Q: What is the target, and where does the binder sit?

A: The target is YkuV, a bacterial thiol-disulfide oxidoreductase. A 73-residue helical minibinder is modelled against a site made largely of loops. The structures and binding effects discussed here are computed predictions, not measurements.

Q: The target sequence is: MPMRVGTSFPGLEGATQWIGVETAPQLSIGQPILIHFWAVSCHICHETMSEVIRYRDMYVPQGLQLISVHMPRYEADTELQKVFEDIQTYGMTQTIAVDNMHKVAELYQNEFVPAYFLFDREGNLKFRAAGDKGLQNVGKKLEELFA

The starting binder is: MEEFYRMVENFLELLSPEDAREFLRFLREHFREARHNRRAFYRFMRQLQRLMERLFGVEPPSPDYYEEFFFGQ

A model of the two together, with the target as the first chain:
């Protein structure tokens, strides 16, 4: 069953590894959180990455807390080197969670990539979306939160 | 068995009624053959992935994840 609007932020427990930080980040109540699921084998994830990066550059300086979660689609996607290659190719300087056991994906009840979960300043799910079509709507919700 | 049907149901919830009819038509036309053998199954799953990409811009889990549902043992 998909996560409902209004659900409290469930955290990121179960991530296999963290990149860009040594341990799971402590996310602040009072600032929005965007959780972004992708996979190295996902063509659409790659095609939409520049827009995710644009939102990062626009809103993280304003307080948005962006976490990109690598959710493998194939067993071969679990190879950490492939994740590092994507990070370098697309300039993913945001915090990265590696979810090789799908534990974070289970918390969000997420099955598809790319997927987006936007939590408001109160820590409640404001909007969830998937795919390239959903990403445009994420942008609109970010405008609302930072207006 | 339930993982595949759950994935299908979750995807249908993302679609407009018009796109959902197209997706269901695809399933109706191709699902029975996919159960025939592994070659037909992987062909079906490639077509399914392309359709999901076109209709909503998402990619599903690997076909390997569902193979046990279709052929069981």
């Amino acid at each position: 069953m998909p996560m409902r609007v209004g659900t409290s932020f469930p955290g990121l427990e179960g991530a296999t590894q963290w990149i860009g930080v040594e341990t799971a980040p402590q996310l602040s109540i009072g600032q929005p959180i965007l959780i972004h699921f992708w996979a190295v084998s996902c063509h659409i994830c790659h095609e939409t990455m520049s827009e995710v990066i644009r939102y990062r550059d626009m809103y993280v300086p304003q307080g948005l807390q962006l976490i990109s979660v690598h959710m493998p689609r194939y067993e071969a996607d679990t190879e950490l080197q492939k994740v590092f290659e994507d990070i370098q190719t697309y300039g993913m300087t945001q915090t990265i969670a590696v979810d090789n056991m799908h534990k974070v994906a289970e918390l969000y009840q997420n099955e598809f990539v790319p997927a987006y979960f936007l939590f408001d300043r109160e820590g409640n799910l404001k909007f969830r979306a998937a795919g390239d079509k959903g990403l445009q709507n994420v942008g609109k919700k970010l405008e609302e939160l930072f207006a | 068995m339930e993982e595949f049907y759950r994935m299908v149901e979750n995807f249908l919830e993302l679609l407009s009624p018009e796109d959902a009819r197209e997706f269901l038509r695809f399933l109706r036309e191709h699902f029975r053959e996919a159960r025939h053998n592994r070659r037909a199954f992987y062909r079906f799953m490639r077509q399914l992935q392309r359709l999901m990409e076109r209709l909503f811009g998402v990619e599903p889990p690997s076909p390997d994840y569902y193979e046990e549902f279709f052929f069981g043992q």

Binder loop residue Glu59 touches target Cys42, forms a salt bridge with Arg73, and hydrogen-bonds to the backbones of His43, Ile44 and Val113. Would Glu59Leu hurt binding?

A: No, it is predicted to help, and this mutant becomes the template for further substitutions. Leucine keeps the backbone bond to target Val113 and rests against Cys42, His43, Ile44 and Arg73. Binder Glu53 and Ser62 gain hydrogen bonds to target His43 and Arg73, respectively. This spot apparently prefers nonpolar packing to an enclosed charge.

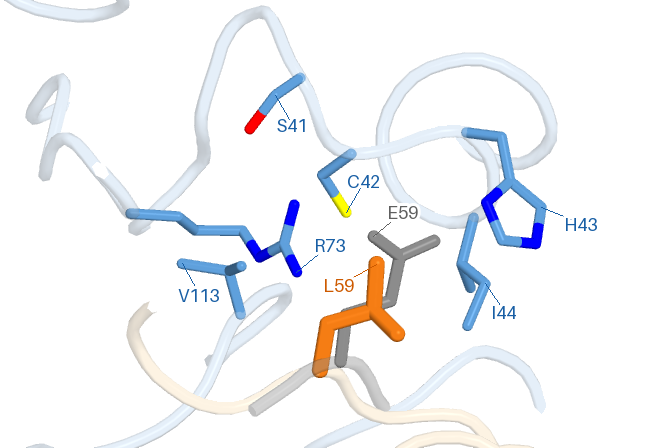
Glu59Leu near target Cys42, His43, Ile44 and Arg73, with the old side chain gray, the new one orange and target residues blue. Dashes in these pictures mark polar contacts in a single prediction; the text goes by what most predictions agree on, which may be fewer bonds.

Q: Binder Pro60 touches target Phe112, and its backbone hydrogen-bonds to Arg73. Tell me if Pro60Glu compromises binding.

A: Yes, predicted binding is severely compromised, and no reliable pose emerges. Proline's rigid ring may hold the loop in shape.

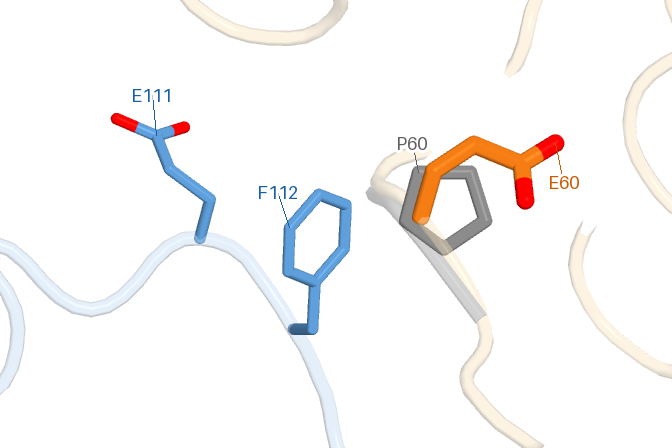
Pro60Glu beside target Glu111 and Phe112.

Q: In the same loop, Val58 lies against target Phe112 and Ala130. Is Val58Met expected to increase affinity?

A: No, a large decrease is expected. The binder cannot be placed with confidence, perhaps because methionine is too long for the space.

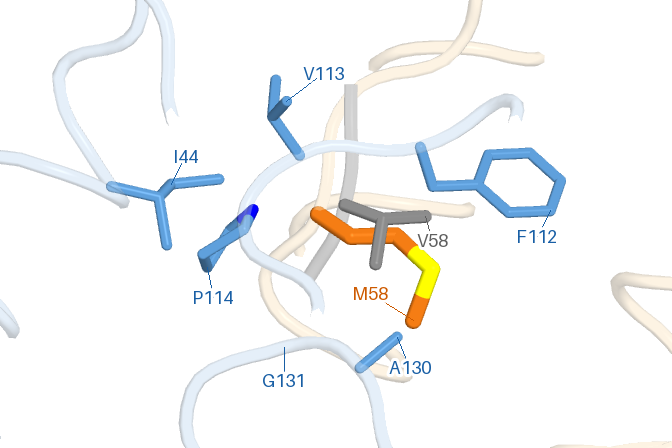
Val58Met among target Phe112, Val113 and Ala130.

Q: Binder Leu59 nestles against target Cys42, His43, Ile44 and Arg73. Would Leu59Phe make a stronger or weaker binder?

A: Much weaker, by prediction. Contact with target His43 goes, as do the hydrogen bonds from binder Glu53 and Ser62. The bulky ring probably displaces the loop.

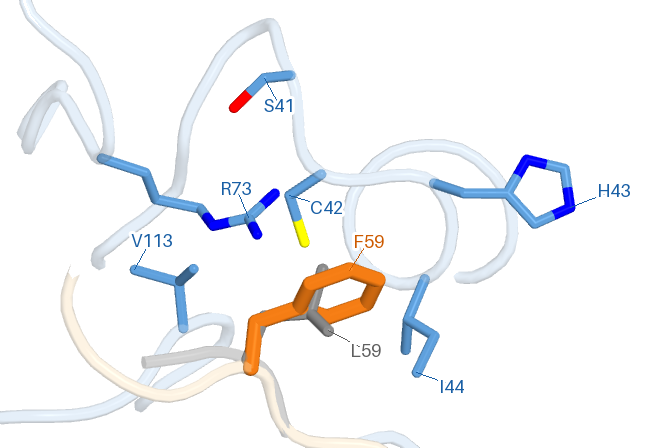
Leu59Phe near target Cys42, His43, Ile44 and Arg73.

Q: Tyr65, in the binder's fourth helix, touches and hydrogen-bonds to target His102. Would Tyr65Ser hurt?

A: No, no real effect is predicted. Serine makes no lasting target contact, so the tyrosine's interactions seem dispensable. The template keeps Tyr65.

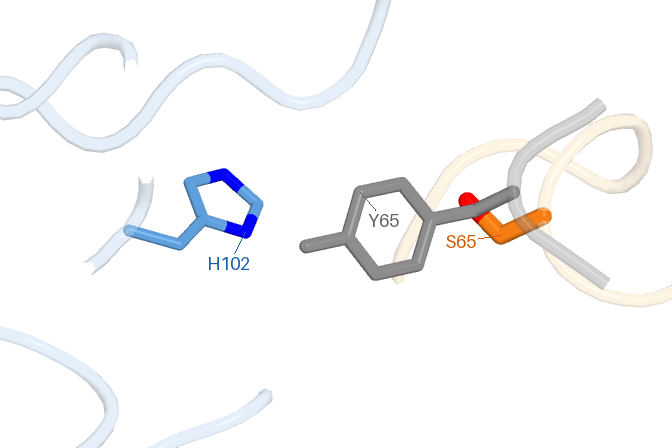
Tyr65Ser beside target His102.

Q: Glu13, in the binder's first helix, leans on target Pro2. Tell me if Glu13Ala compromises binding.

A: No, modelled binding is intact, and the template stands. Alanine loses the contact, which presumably contributes little.

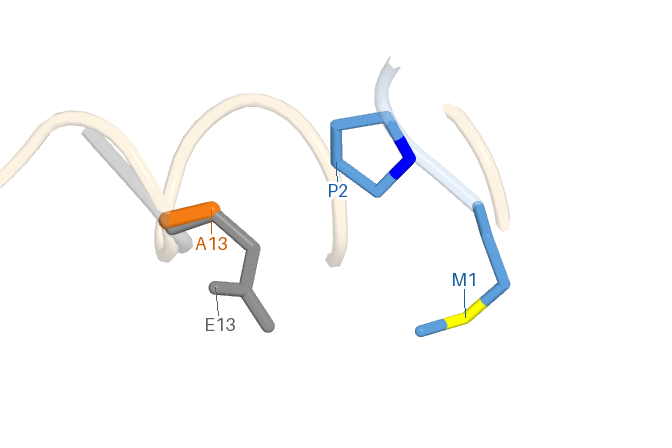
Glu13Ala near target Met1 and Pro2.

Q: Back to binder Val58, against target Phe112 and Ala130. Is Val58Ala expected to raise affinity?

A: No, a decrease is expected. Alanine only grazes target Ile44, Phe112, Val113, Pro114 and Gly131, and binder Ser62 loses its side-chain bond to target Arg73. Valine seems to fit a space that alanine underfills and methionine overfills.

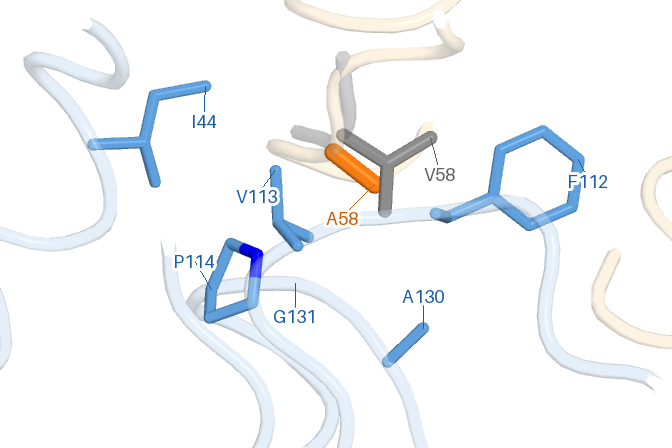
Val58Ala among target Ile44, Phe112, Val113 and Ala130.

Q: Besides its packing, binder Leu59 pairs its backbone with that of target Val113. Would you call Leu59Pro stronger or weaker?

A: Far weaker in the prediction, with no dependable pose. Proline lacks an amide hydrogen and restricts the backbone, which likely disrupts that pairing.

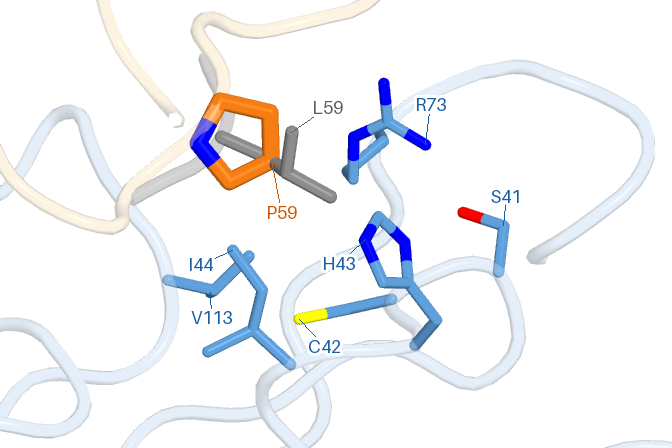
Leu59Pro laid onto the template's pose, near target Cys42, Arg73 and Val113.

Q: Would Glu13Asp, shortening the binder side chain that meets target Pro2, hurt binding?

A: No, little change is predicted, and Glu13 stays. Aspartate just brushes target Pro2, again suggesting a minor contact.

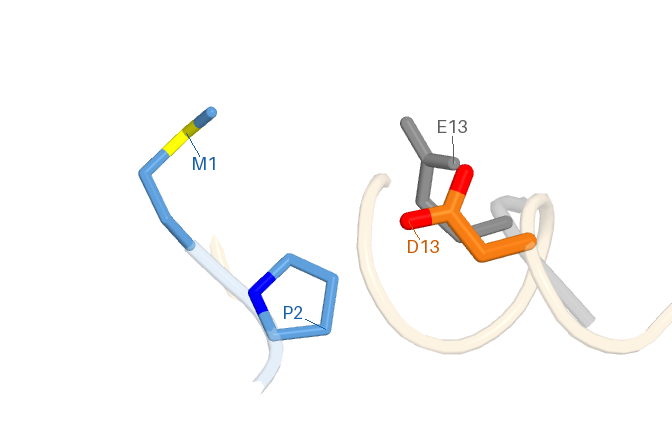
Glu13Asp near target Met1 and Pro2.

Q: Binder loop residue Ser62 touches target Tyr74 and bonds to the Arg73 backbone through both its backbone and its hydroxyl. Tell me if Ser62Leu compromises binding.

A: Yes, a severe loss is predicted, and the pose becomes uncertain. Leucine has no hydroxyl and may be too large to let the backbones meet.

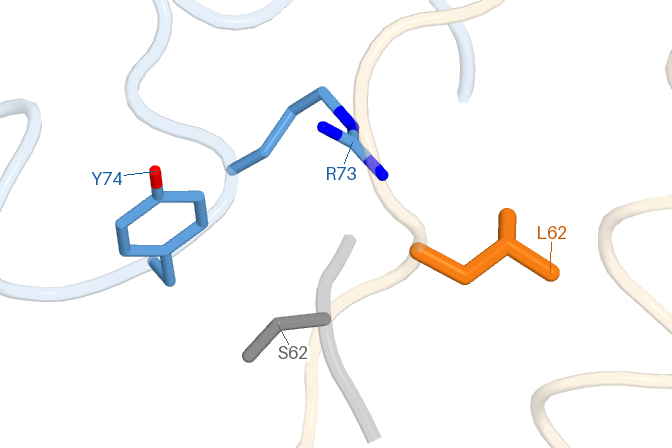
Ser62Leu laid onto the template's pose, beside target Arg73 and Tyr74.

Q: Binder Pro60 sits against target Phe112. Is Pro60Phe expected to increase affinity?

A: No, a steep drop is expected, without a trustworthy pose. With aromatic and charged replacements both faring badly, proline's shape is probably what matters.

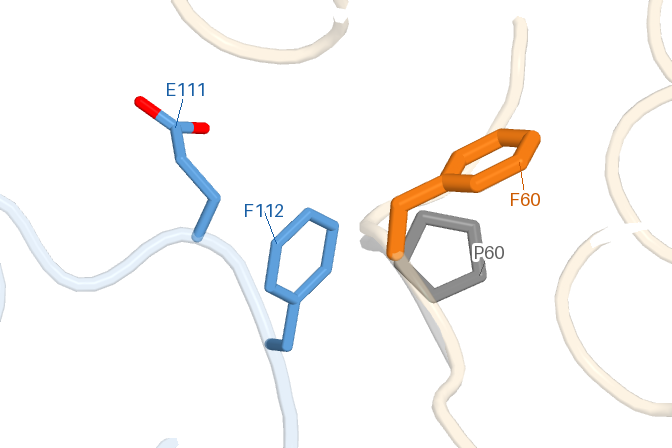
Pro60Phe beside target Glu111 and Phe112.

Q: Phe56, ending the binder's third helix, rests on target Ala130. Would Phe56Gly give a stronger or weaker binder?

A: Stronger, as modelled, and it joins Leu59 in the template. Glycine only skims target Ala130, Gly131 and Asp132. Binder Glu13 gains a salt bridge to target Arg128, while binder Met52 leaves target Phe112 and binder Ser62 loses its hydroxyl bond. Removing the ring may let the binder settle differently, though the contacts do not clearly explain the gain.

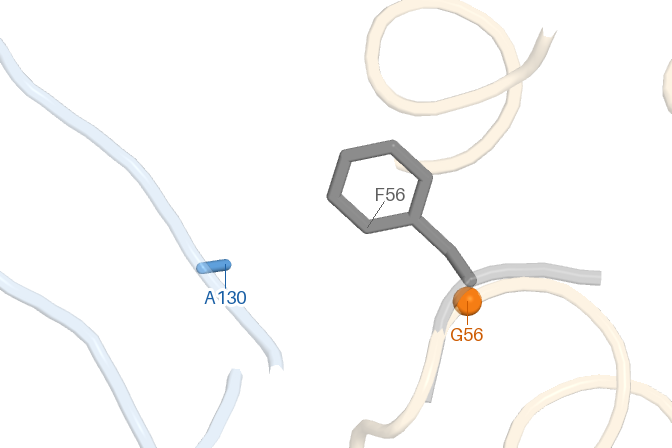
Phe56Gly beside target Ala130.

Q: Binder loop residue Pro61 has only glancing contact with target Arg73 and Glu111. Would Pro61Phe hurt?

A: Yes, it is predicted to hurt badly, leaving no convincing pose. This proline may shape the loop, or there may be no room for an aromatic ring.

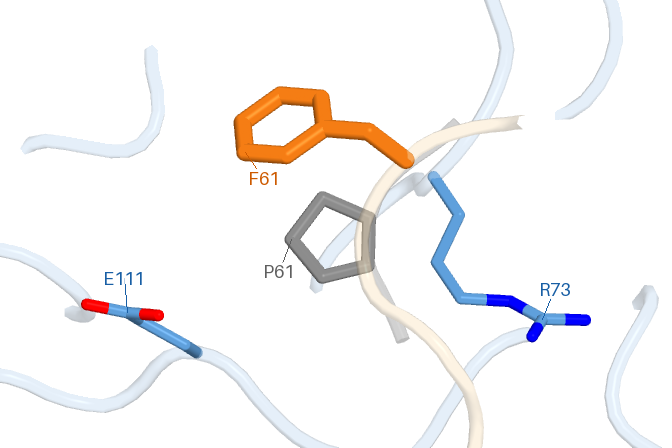
Pro61Phe near target Arg73 and Glu111.

Q: Arg6, in the binder's first helix, lightly contacts target Met1 and Glu111. Tell me if Arg6Lys compromises binding.

A: No, computed binding is about the same, and Arg6 stays. Lysine keeps the charge and the same faint contacts, which probably explains it.

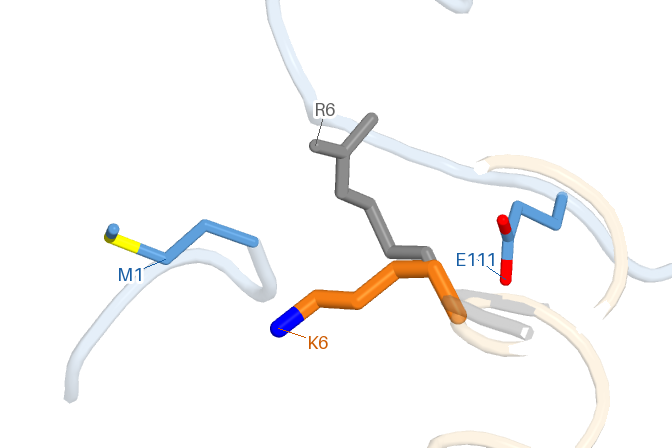
Arg6Lys near target Met1 and Glu111.

Q: Glu3, in that same helix, has no persistent target contact. Is Glu3Lys expected to increase affinity?

A: Yes, an increase is expected, and the template takes it on. Lysine lies against target Glu111 and forms a salt bridge with it. Binder Arg6 and Asn10 engage target Gln109, and binder Met52 returns to target Phe112. The charge reversal plausibly turns repulsion into attraction and draws the helix in.

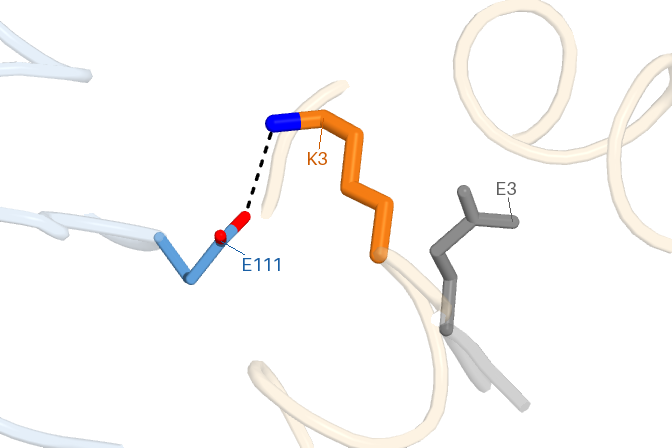
Glu3Lys beside target Glu111.

Q: Phe69, in the binder's fourth helix, makes no consistent contact with the target. Would Phe69Glu be stronger or weaker?

A: Neither; predicted binding is comparable, so Phe69 stays. Glutamate does not engage the target either. Binder Lys3 loses its salt bridge and Pro61 its contact with target His102, so that bridge alone may not explain the benefit of Lys3.

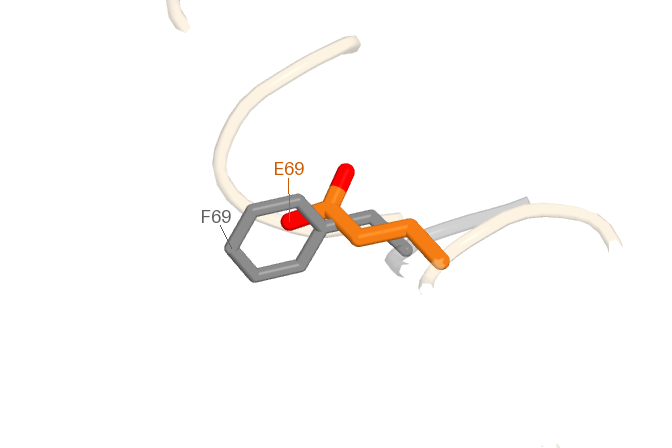
Phe69Glu, with no target residue close enough to be drawn.

Q: Which design is best overall?

A: The one carrying Glu3Lys, Phe56Gly and Glu59Leu, which has a confidently modelled interface and is predicted to bind far better than the start. Its sequence is: MEKFYRMVENFLELLSPEDAREFLRFLREHFREARHNRRAFYRFMRQLQRLMERLGGVLPPSPDYYEEFFFGQ

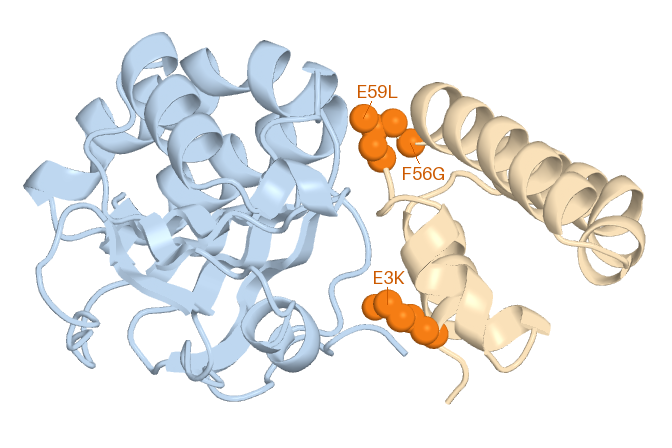
The whole final complex, with the target pale blue, the binder pale orange and side chains that differ from the start as orange spheres.

Q: What does this target want from a binder?

A: The predictions favor a closely fitted binder loop from positions 58 to 62. That means compact, nonpolar valine at 58, against target Phe112, Val113 and Ala130, and leucine at 59, against target Cys42, Ile44 and Arg73, with its backbone bonded to Val113. Prolines are favored at 60 and 61, and a small serine at 62, beside the backbone of target Arg73.

Outside the loop, they favor glycine over phenylalanine at binder position 56 and a positive charge at 3, facing target Glu111. Binder Phe11, Leu14 and Met52 also cover target Phe112, though no mutant tests them. Binder positions 6, 13, 65 and 69 tolerate the substitutions tried.

The predictions argue against lengthening or shrinking binder Val58, putting glutamate, phenylalanine or proline at 59, replacing either loop proline, and adding bulk at 62.